# Designing a minibinder for a Candidatus Curtissbacteria methyltransferase

The target is a methyltransferase from Candidatus Curtissbacteria, possibly one domain of the protein.

Target sequence: MYDKADKVLDQIESLQKDTFFPLIGPEKGQVLARMVAMAKPKLILEIGTLVGYSAILMAKYLPENGRIITCEIDKKSALEASRNVSLAGFSNKIQIIVGDAKKTIKNIKEQIDLLFLDAAKEEYLKYLKLAEPNLKLKGLVVADNVKIFKGNMEDFLDYVRNSGKYKSETFDFGQDAVEVSIKL

Starting binder sequence: MEAKVLKVKGDIVTLKVDGKEVKIHAFGPNAHRAIRHFLQLKRAETGDTPEEIEKLNKELMKEVEEMEKQ

The two are predicted to dock like this:
């Protein structure tokens, strides 16, 4: 059913008619949405809010008691994301924290069910390592841009694919890919 | 790939990339990420290496910073 969250997502997408900025896109977005719907996470931690598109997308599939903490270093983007979240009707589910993601992750003491990585590509492993003590067993790590930025995150990809600590799968859509990793 | 900054106005950075204008919504300190992301997608059409794109992005970001000081 088309609702006010869908209307906000459409409005954000319409900004791309005249300008470029990165959105996860429909194919990779469906992978993210399916992971949320399947896992029914109580807590999602997102690194990289931008204007709130992915946070709003994930919130559509949250269980009733689920929530999202999303981190954004740029205050202007975070204010826009806050407006979009409110318009989408998710102010009670999405908390936006402005600041350095590494500090935010260290302050999260509750169990994380799904970690979504979509910020500084060179920092994916560092973000994962900081969150890992609170990431639940069988919790999910979803990482965007693992094909076009492969060279910037080889340490992260090696860790989730080859360390034995995760079961990992790449969803390749041609121009780009998403990595989904399950903590063992 | 050839690219230069034409204009910075608010959150919009206008580039010229291989003769065509592109407007990038830069979002403050995320400017380098948005430009970088665009260029990495574009290199599939141009044959540039990821390393060449990283160098170009650094150069473009210097141009953006200089225009913002003025």
């Amino acid at each position: 059913m088309y609702d006010k969250a869908d209307k906000v997502l459409d409005q954000i997408e319409s900004l791309q008619k005249d300008t470029f900025f990165p959105l996860i896109g429909p194919e990779k977005g469906q992978v993210l949405a399916r992971m949320v719907a399947m896992a029914k996470p109580k807590l999602i931690l997102e690194i990289g809010t931008l204007v709130g598109y992915s946070a709003i997308l994930m919130a559509k599939y949250l269980p009733e008691n689920g929530r999202i903490i999303t981190c954004e270093i740029d205050k202007k983007s975070a204010l826009e994301a806050s407006r979009n979240v409110s318009l989408a009707g998710f102010s009670n589910k999405i908390q936006i924290i402005v600041g350095d993601a590494k500090k935010t992750i260290k302050n999260i003491k509750e169990q994380i069910d799904l970690l979504f990585l979509d910020a500084a590509k060179e920092e994916y492993l560092k973000y994962l390592k900081l969150a890992e003590p609170n990431l639940k067993l069988k919790g999910l790590v979803v990482a965007d841009n693992v094909k076009i930025f492969k060279g910037n995150m080889e340490d992260f990809l090696d860790y989730v694919r080859n360390s034995g600590k995760y079961k990992s799968e790449t969803f390749d859509f041609g121009q780009d890919a998403v990595e989904v990793s399950i903590k063992l | 790939m050839e690219a230069k900054v034409l204009k910075v106005k608010g959150d919009i950075v206008t580039l010229k990339v291989d003769g065509k204008e592109v407007k990038i919504h830069a979002f403050g300190p995320n400017a380098h990420r948005a430009i970088r992301h665009f260029l990495q997608l574009k290199r599939a059409e141009t044959g540039d290496t990821p390393e060449e794109i990283e160098k170009l992005n650094k150069e473009l970001m210097k141009e953006v910073e200089e225009m913002e000081k003025q």

All structures and binding effects described here are computed predictions, not measurements.

## Candidate 1

Problem: The binder's loop residue F27 rests against target F21, L50 and V51, and Q40, in its first helix, touches target F149. What do F27L and Q40M do together?

Solution: Predicted affinity increases over the starting design, making this the running best. L27 now lies against target K76 and S77, while M40 stays on F149. Methionine may suit that aromatic ring better than a polar amide does, but either mutation could be responsible.

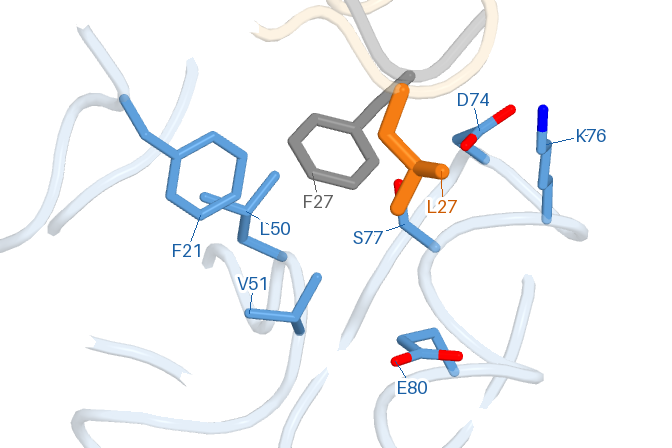
F27L near target F21, L50, V51, K76 and S77, with the old side chain gray, the new one orange and target residues blue. Dashes in these pictures mark polar contacts in a single prediction; some don't hold up in repeat predictions, and the text doesn't count them.

## Candidate 2

Problem: Binder L27 touches target K76 and S77, and E54, in the second helix, sits near the like-charged target E122. How do L27A and E54L fare?

Solution: The pair comes out behind the running best in the prediction. A27 only grazes target D74, and L54 has no steady partner. Lost packing in the loop may outweigh any relief from charge repulsion.

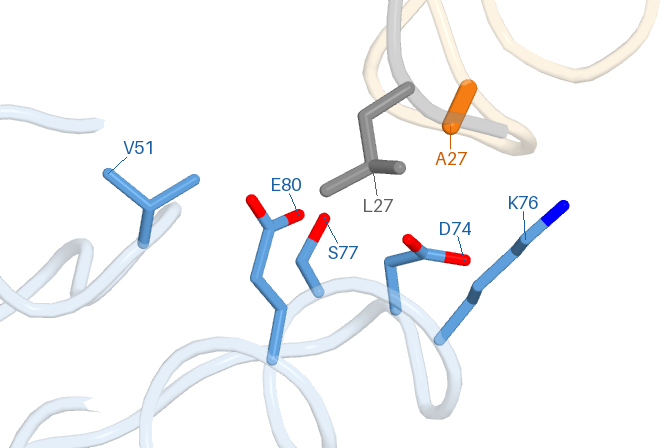
L27A with target D74, K76 and S77.

## Candidate 3

Problem: F38, in the binder's first helix, leans on target F20. What follows from adding a hydroxyl with F38Y?

Solution: The mutation is predicted to be harmless, with no clear gain, so F38 stays. Tyrosine keeps the F20 contact, suggesting that the shared aromatic ring does the work.

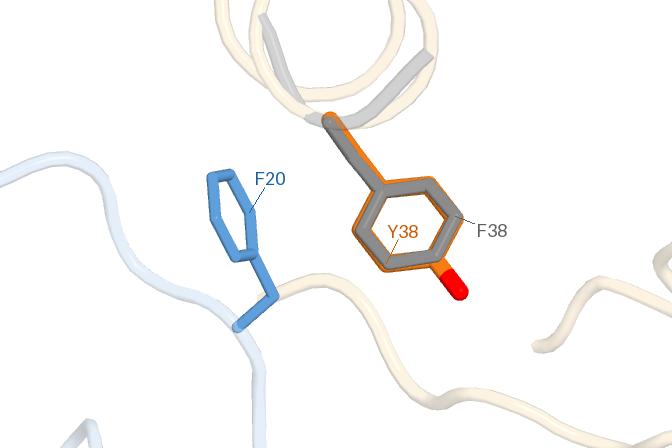
F38Y beside target F20.

## Candidate 4

Problem: Binder loop residue P29 touches target D74, while H37, in the first helix, nestles among target F20, P22, I148 and F149. What is the effect of P29E with H37V?

Solution: Predicted affinity is far lower than for the running best. E29 keeps the D74 contact and adds a backbone hydrogen bond, but V37 no longer reaches I148. Valine may underfill its site, and replacing a rigid proline with an acid beside D74 could also be costly.

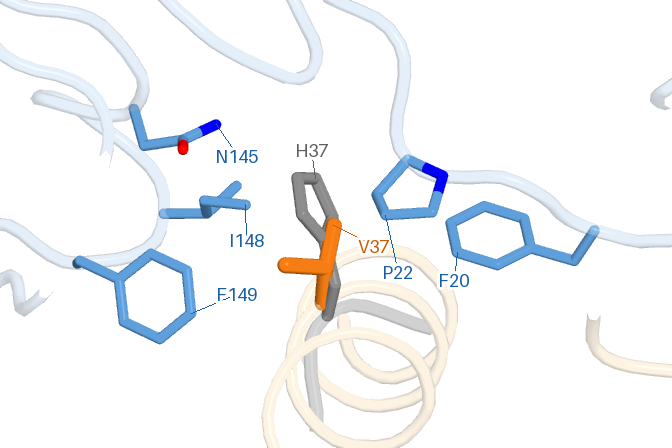
H37V among target F20, P22, I148 and F149.

## Candidate 5

Problem: H25, on the binder's third strand, touches target T19 and F21 and shares a backbone hydrogen bond with target F20. What does H25Q do?

Solution: Predicted affinity is about unchanged, and the running best stands. Q25 gives up T19 but retains the F21 contact and the backbone bond, so the histidine ring appears dispensable.

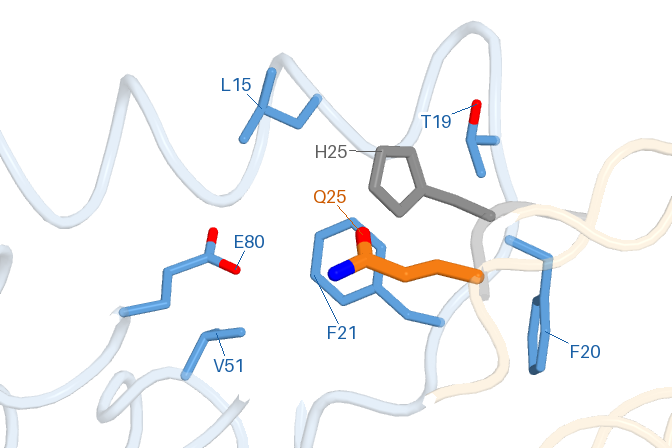
H25Q alongside target T19, F20 and F21.

## Candidate 6

Problem: Binder H37 contacts target F20, P22, I148 and F149, and binder E54 lies near target E122. How does H37R with E54S compare?

Solution: This candidate is predicted to bind more weakly than the running best. R37 keeps F20 and P22 but trades I148 and F149 for N145, and its positive charge approaches target K28. S54 makes no lasting contact. Repulsion and poorer packing at position 37 are plausible causes, though neither mutation is tested alone.

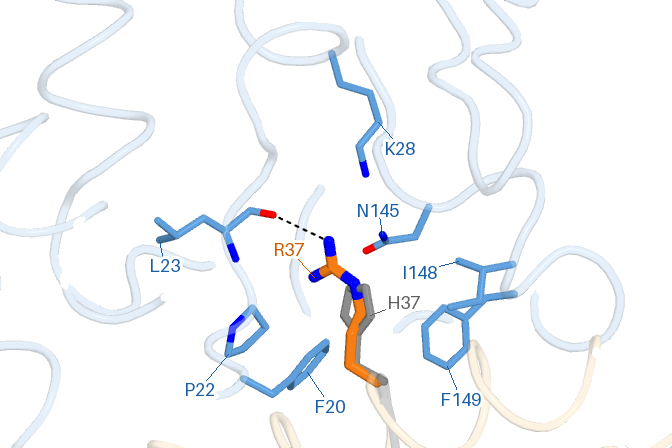
H37R with target F20, P22, K28, N145, I148 and F149.

## Candidate 7

Problem: K23, on the binder's third strand, touches target T19 and hydrogen-bonds backbone to backbone with target F20. R36, in the first helix, forms a salt bridge with target E122 and touches target F149. What happens with K23Y and R36Y?

Solution: The combination is predicted to be very harmful and is dropped. Y23 preserves both of lysine's contacts. Y36 still meets F149 but cannot form the salt bridge, making that loss the likelier cause.

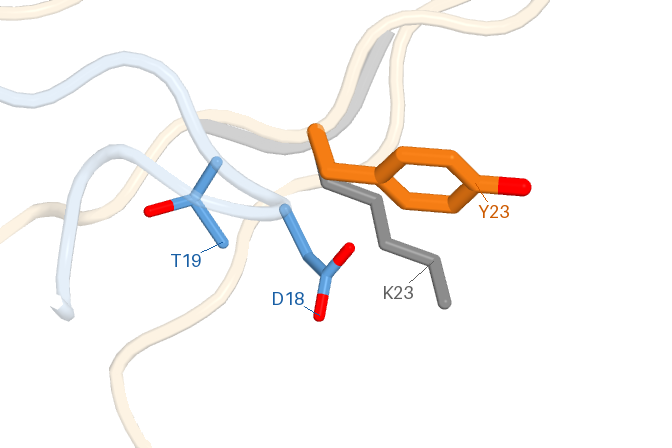
K23Y next to target D18 and T19.

## Candidate 8

Problem: Binder H25 lies along target T19, F20 and F21. What comes of introducing an acid with H25E?

Solution: Predicted affinity decreases sharply relative to the running best. E25 keeps the backbone bond to F20 and the F21 contact, but sits near target E80. Glutamine, similar in shape but neutral, is tolerated here, which points to the negative charge as the problem.

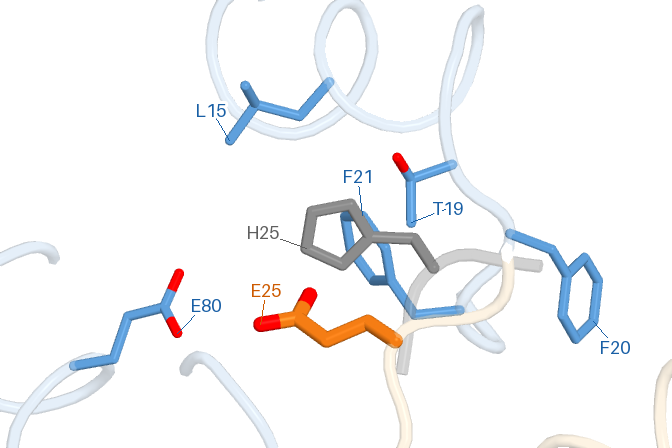
H25E with target T19, F20, F21 and E80.

## Candidate 9

Problem: In the running best, N30 in the binder's first helix hydrogen-bonds to target S77. What does N30M change?

Solution: The candidate comes out level in the prediction and is not kept. M30 exchanges the hydrogen bond for contact with target D74. Asparagine's partner varies between S77 and E72 across the models, so this position may have no strict requirement.

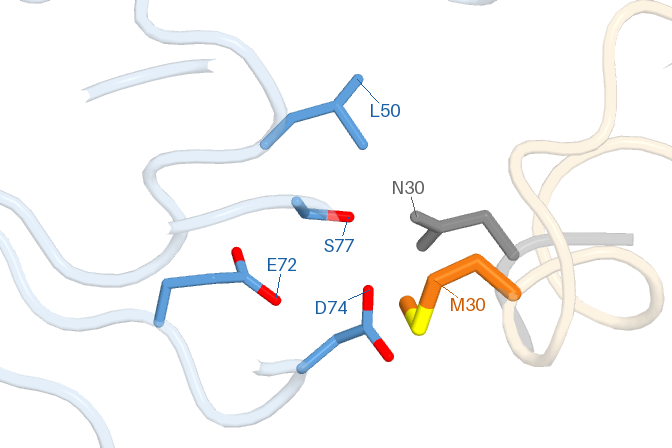
N30M near target E72, D74 and S77.

## Candidate 10

Problem: Binder R36 pairs with target E122 and lies against target F149. What is the result of R36S on its own?

Solution: Predicted affinity is lower than for the running best. The short serine loses the salt bridge and hardly reaches F149. Arginine probably serves twice here, with its charged tip meeting the acid and its long stem covering the ring.

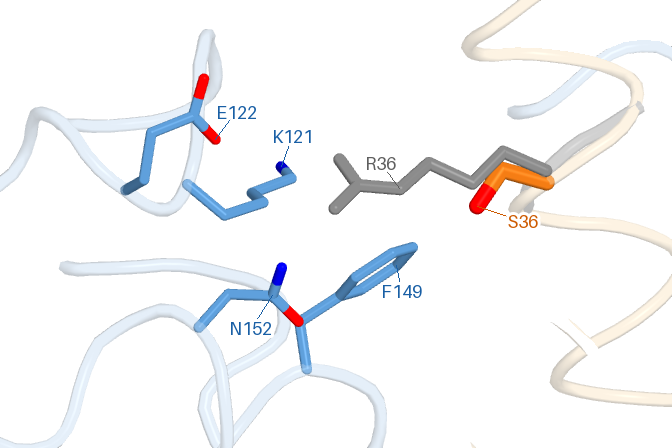
R36S with target E122 and F149.

## Candidate 11

Problem: Binder L27 rests on target K76 and S77, and binder H37 on target F20, P22, I148 and F149. Where do L27H and H37F leave the design?

Solution: It comes out far behind the running best in the prediction. H27 only brushes target D74, K76 and S77, whereas F37 keeps all of histidine's partners and adds N145. The looser loop may be responsible, or the site at 37 may prefer histidine's smaller, polar ring. The contacts do not settle which.

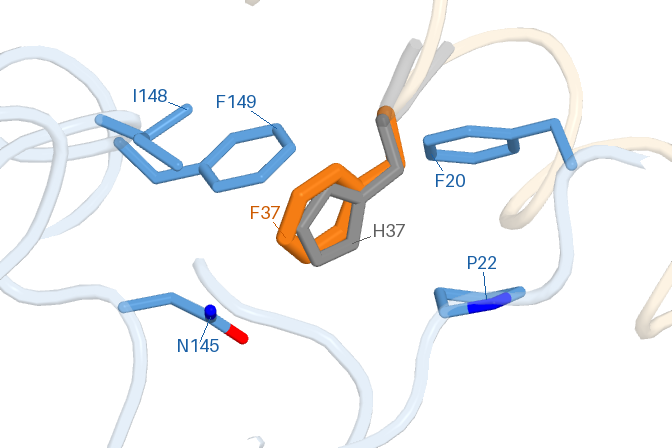
H37F among target F20, P22, N145, I148 and F149.

## Candidate 12

Problem: Binder H37 sits among target F20, P22, I148 and F149, and binder M40 also touches F149. What does H37L do when paired with M40Q, a return to the starting residue?

Solution: This pair is predicted to bind much more weakly than the running best. L37 loses I148, as valine does, while Q40 touches both I148 and F149. Leucine may fit less well than a flat imidazole, and removing methionine may add to the cost.

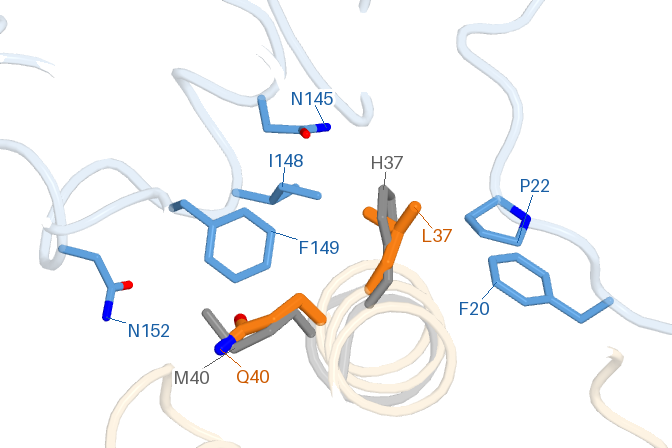
H37L and M40Q with target F20, P22, I148 and F149.

## Candidate 13

Problem: Binder H25 touches target T19 and F21 while its backbone pairs with target F20. How does H25L fare?

Solution: The mutation is predicted to be helpful and joins the running best. L25 keeps the backbone bond and the F21 contact. Elsewhere, binder N30 gains a hydrogen bond to target E72 and binder R33 loses its salt bridge to that residue, but H25Q causes the same shifts without benefit. A nonpolar side chain against F21 is the likelier explanation.

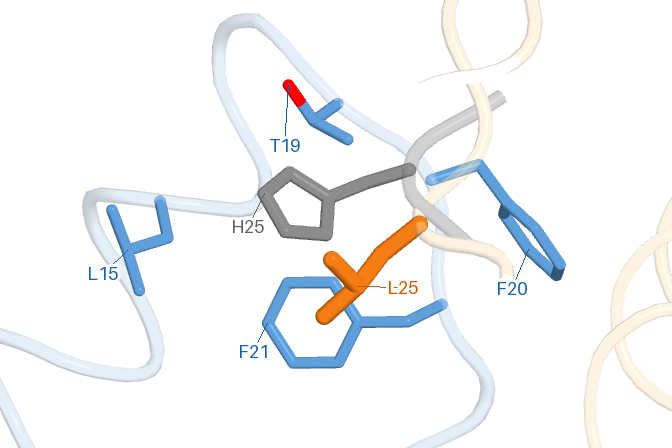
H25L alongside target T19, F20 and F21.

## Candidate 14

Problem: Binder L25 contacts target F21 and the backbone of F20, while A34, in the first helix, only skims target F20 and P22. What do L25F and A34T bring?

Solution: Predicted affinity decreases, so the running best is retained. F25 has the same partners as leucine, and T34 makes fuller contact with F20 and P22, so the contacts do not explain the loss. Phenylalanine may be too bulky, or the beta-branched threonine may sit poorly in a helix.

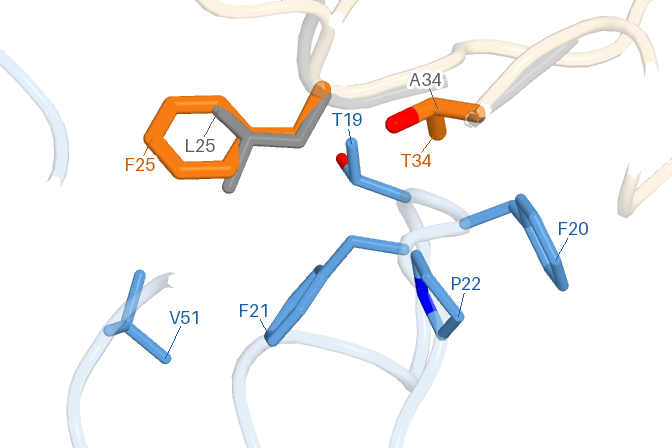
L25F and A34T with target F20, F21 and P22.

## Candidate 15

Problem: In the binder's first helix, A34 lightly touches target F20 and P22, and A44 just reaches target Q175. What is the effect of A34H with A44Q?

Solution: This candidate is predicted to bind more tightly and becomes the running best. H34 settles against target P22 and L50, while Q44 lies against Q175 and hydrogen-bonds to its backbone. Both appear to span gaps left by alanine, though their contributions cannot be separated.

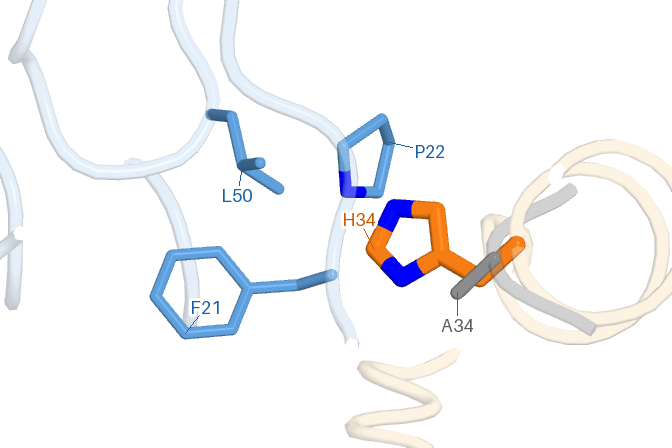
A34H near target F21, P22 and L50.

## What this target wants from a binder

The best design overall is candidate 15, carrying H25L, F27L, A34H, Q40M and A44Q. Its interface is modelled with confidence, and its predicted affinity is far higher than the starting design's.

Final binder sequence: MEAKVLKVKGDIVTLKVDGKEVKILALGPNAHRHIRHFLMLKRQETGDTPEEIEKLNKELMKEVEEMEKQ

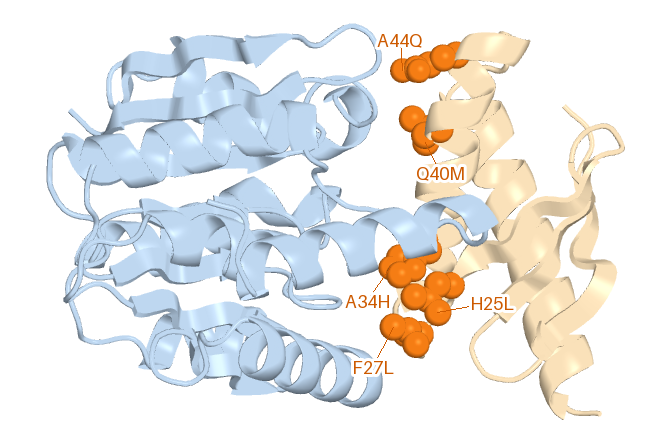
The final complex, with the target pale blue, the binder pale orange and side chains that differ from the start as orange spheres.

The predictions favor a binder strand that pairs with the backbone of target F20 through positions 23 and 25, with leucine at 25 against target F21. Binder I24, H37, F38 and L41 surround the F20 side chain, and either phenylalanine or tyrosine serves at 38.

Along the first helix, the predictions favor arginine at 36 for target E122 and F149, and histidine at 37 between target F20, P22, I148 and F149. Every candidate replacing H37 falls behind, although each carries a second mutation. Other favored choices are supported only as pairs: L27 near target S77 with M40 on target F149, and H34 on target P22 and L50 with Q44 reaching target Q175. Position 30 accepts asparagine or methionine.

The predictions argue against an acid at 25 near target E80 and against losing the salt bridge at 36. Less certainly, they disfavor a positive charge at 37 near target K28, and alanine or histidine at 27.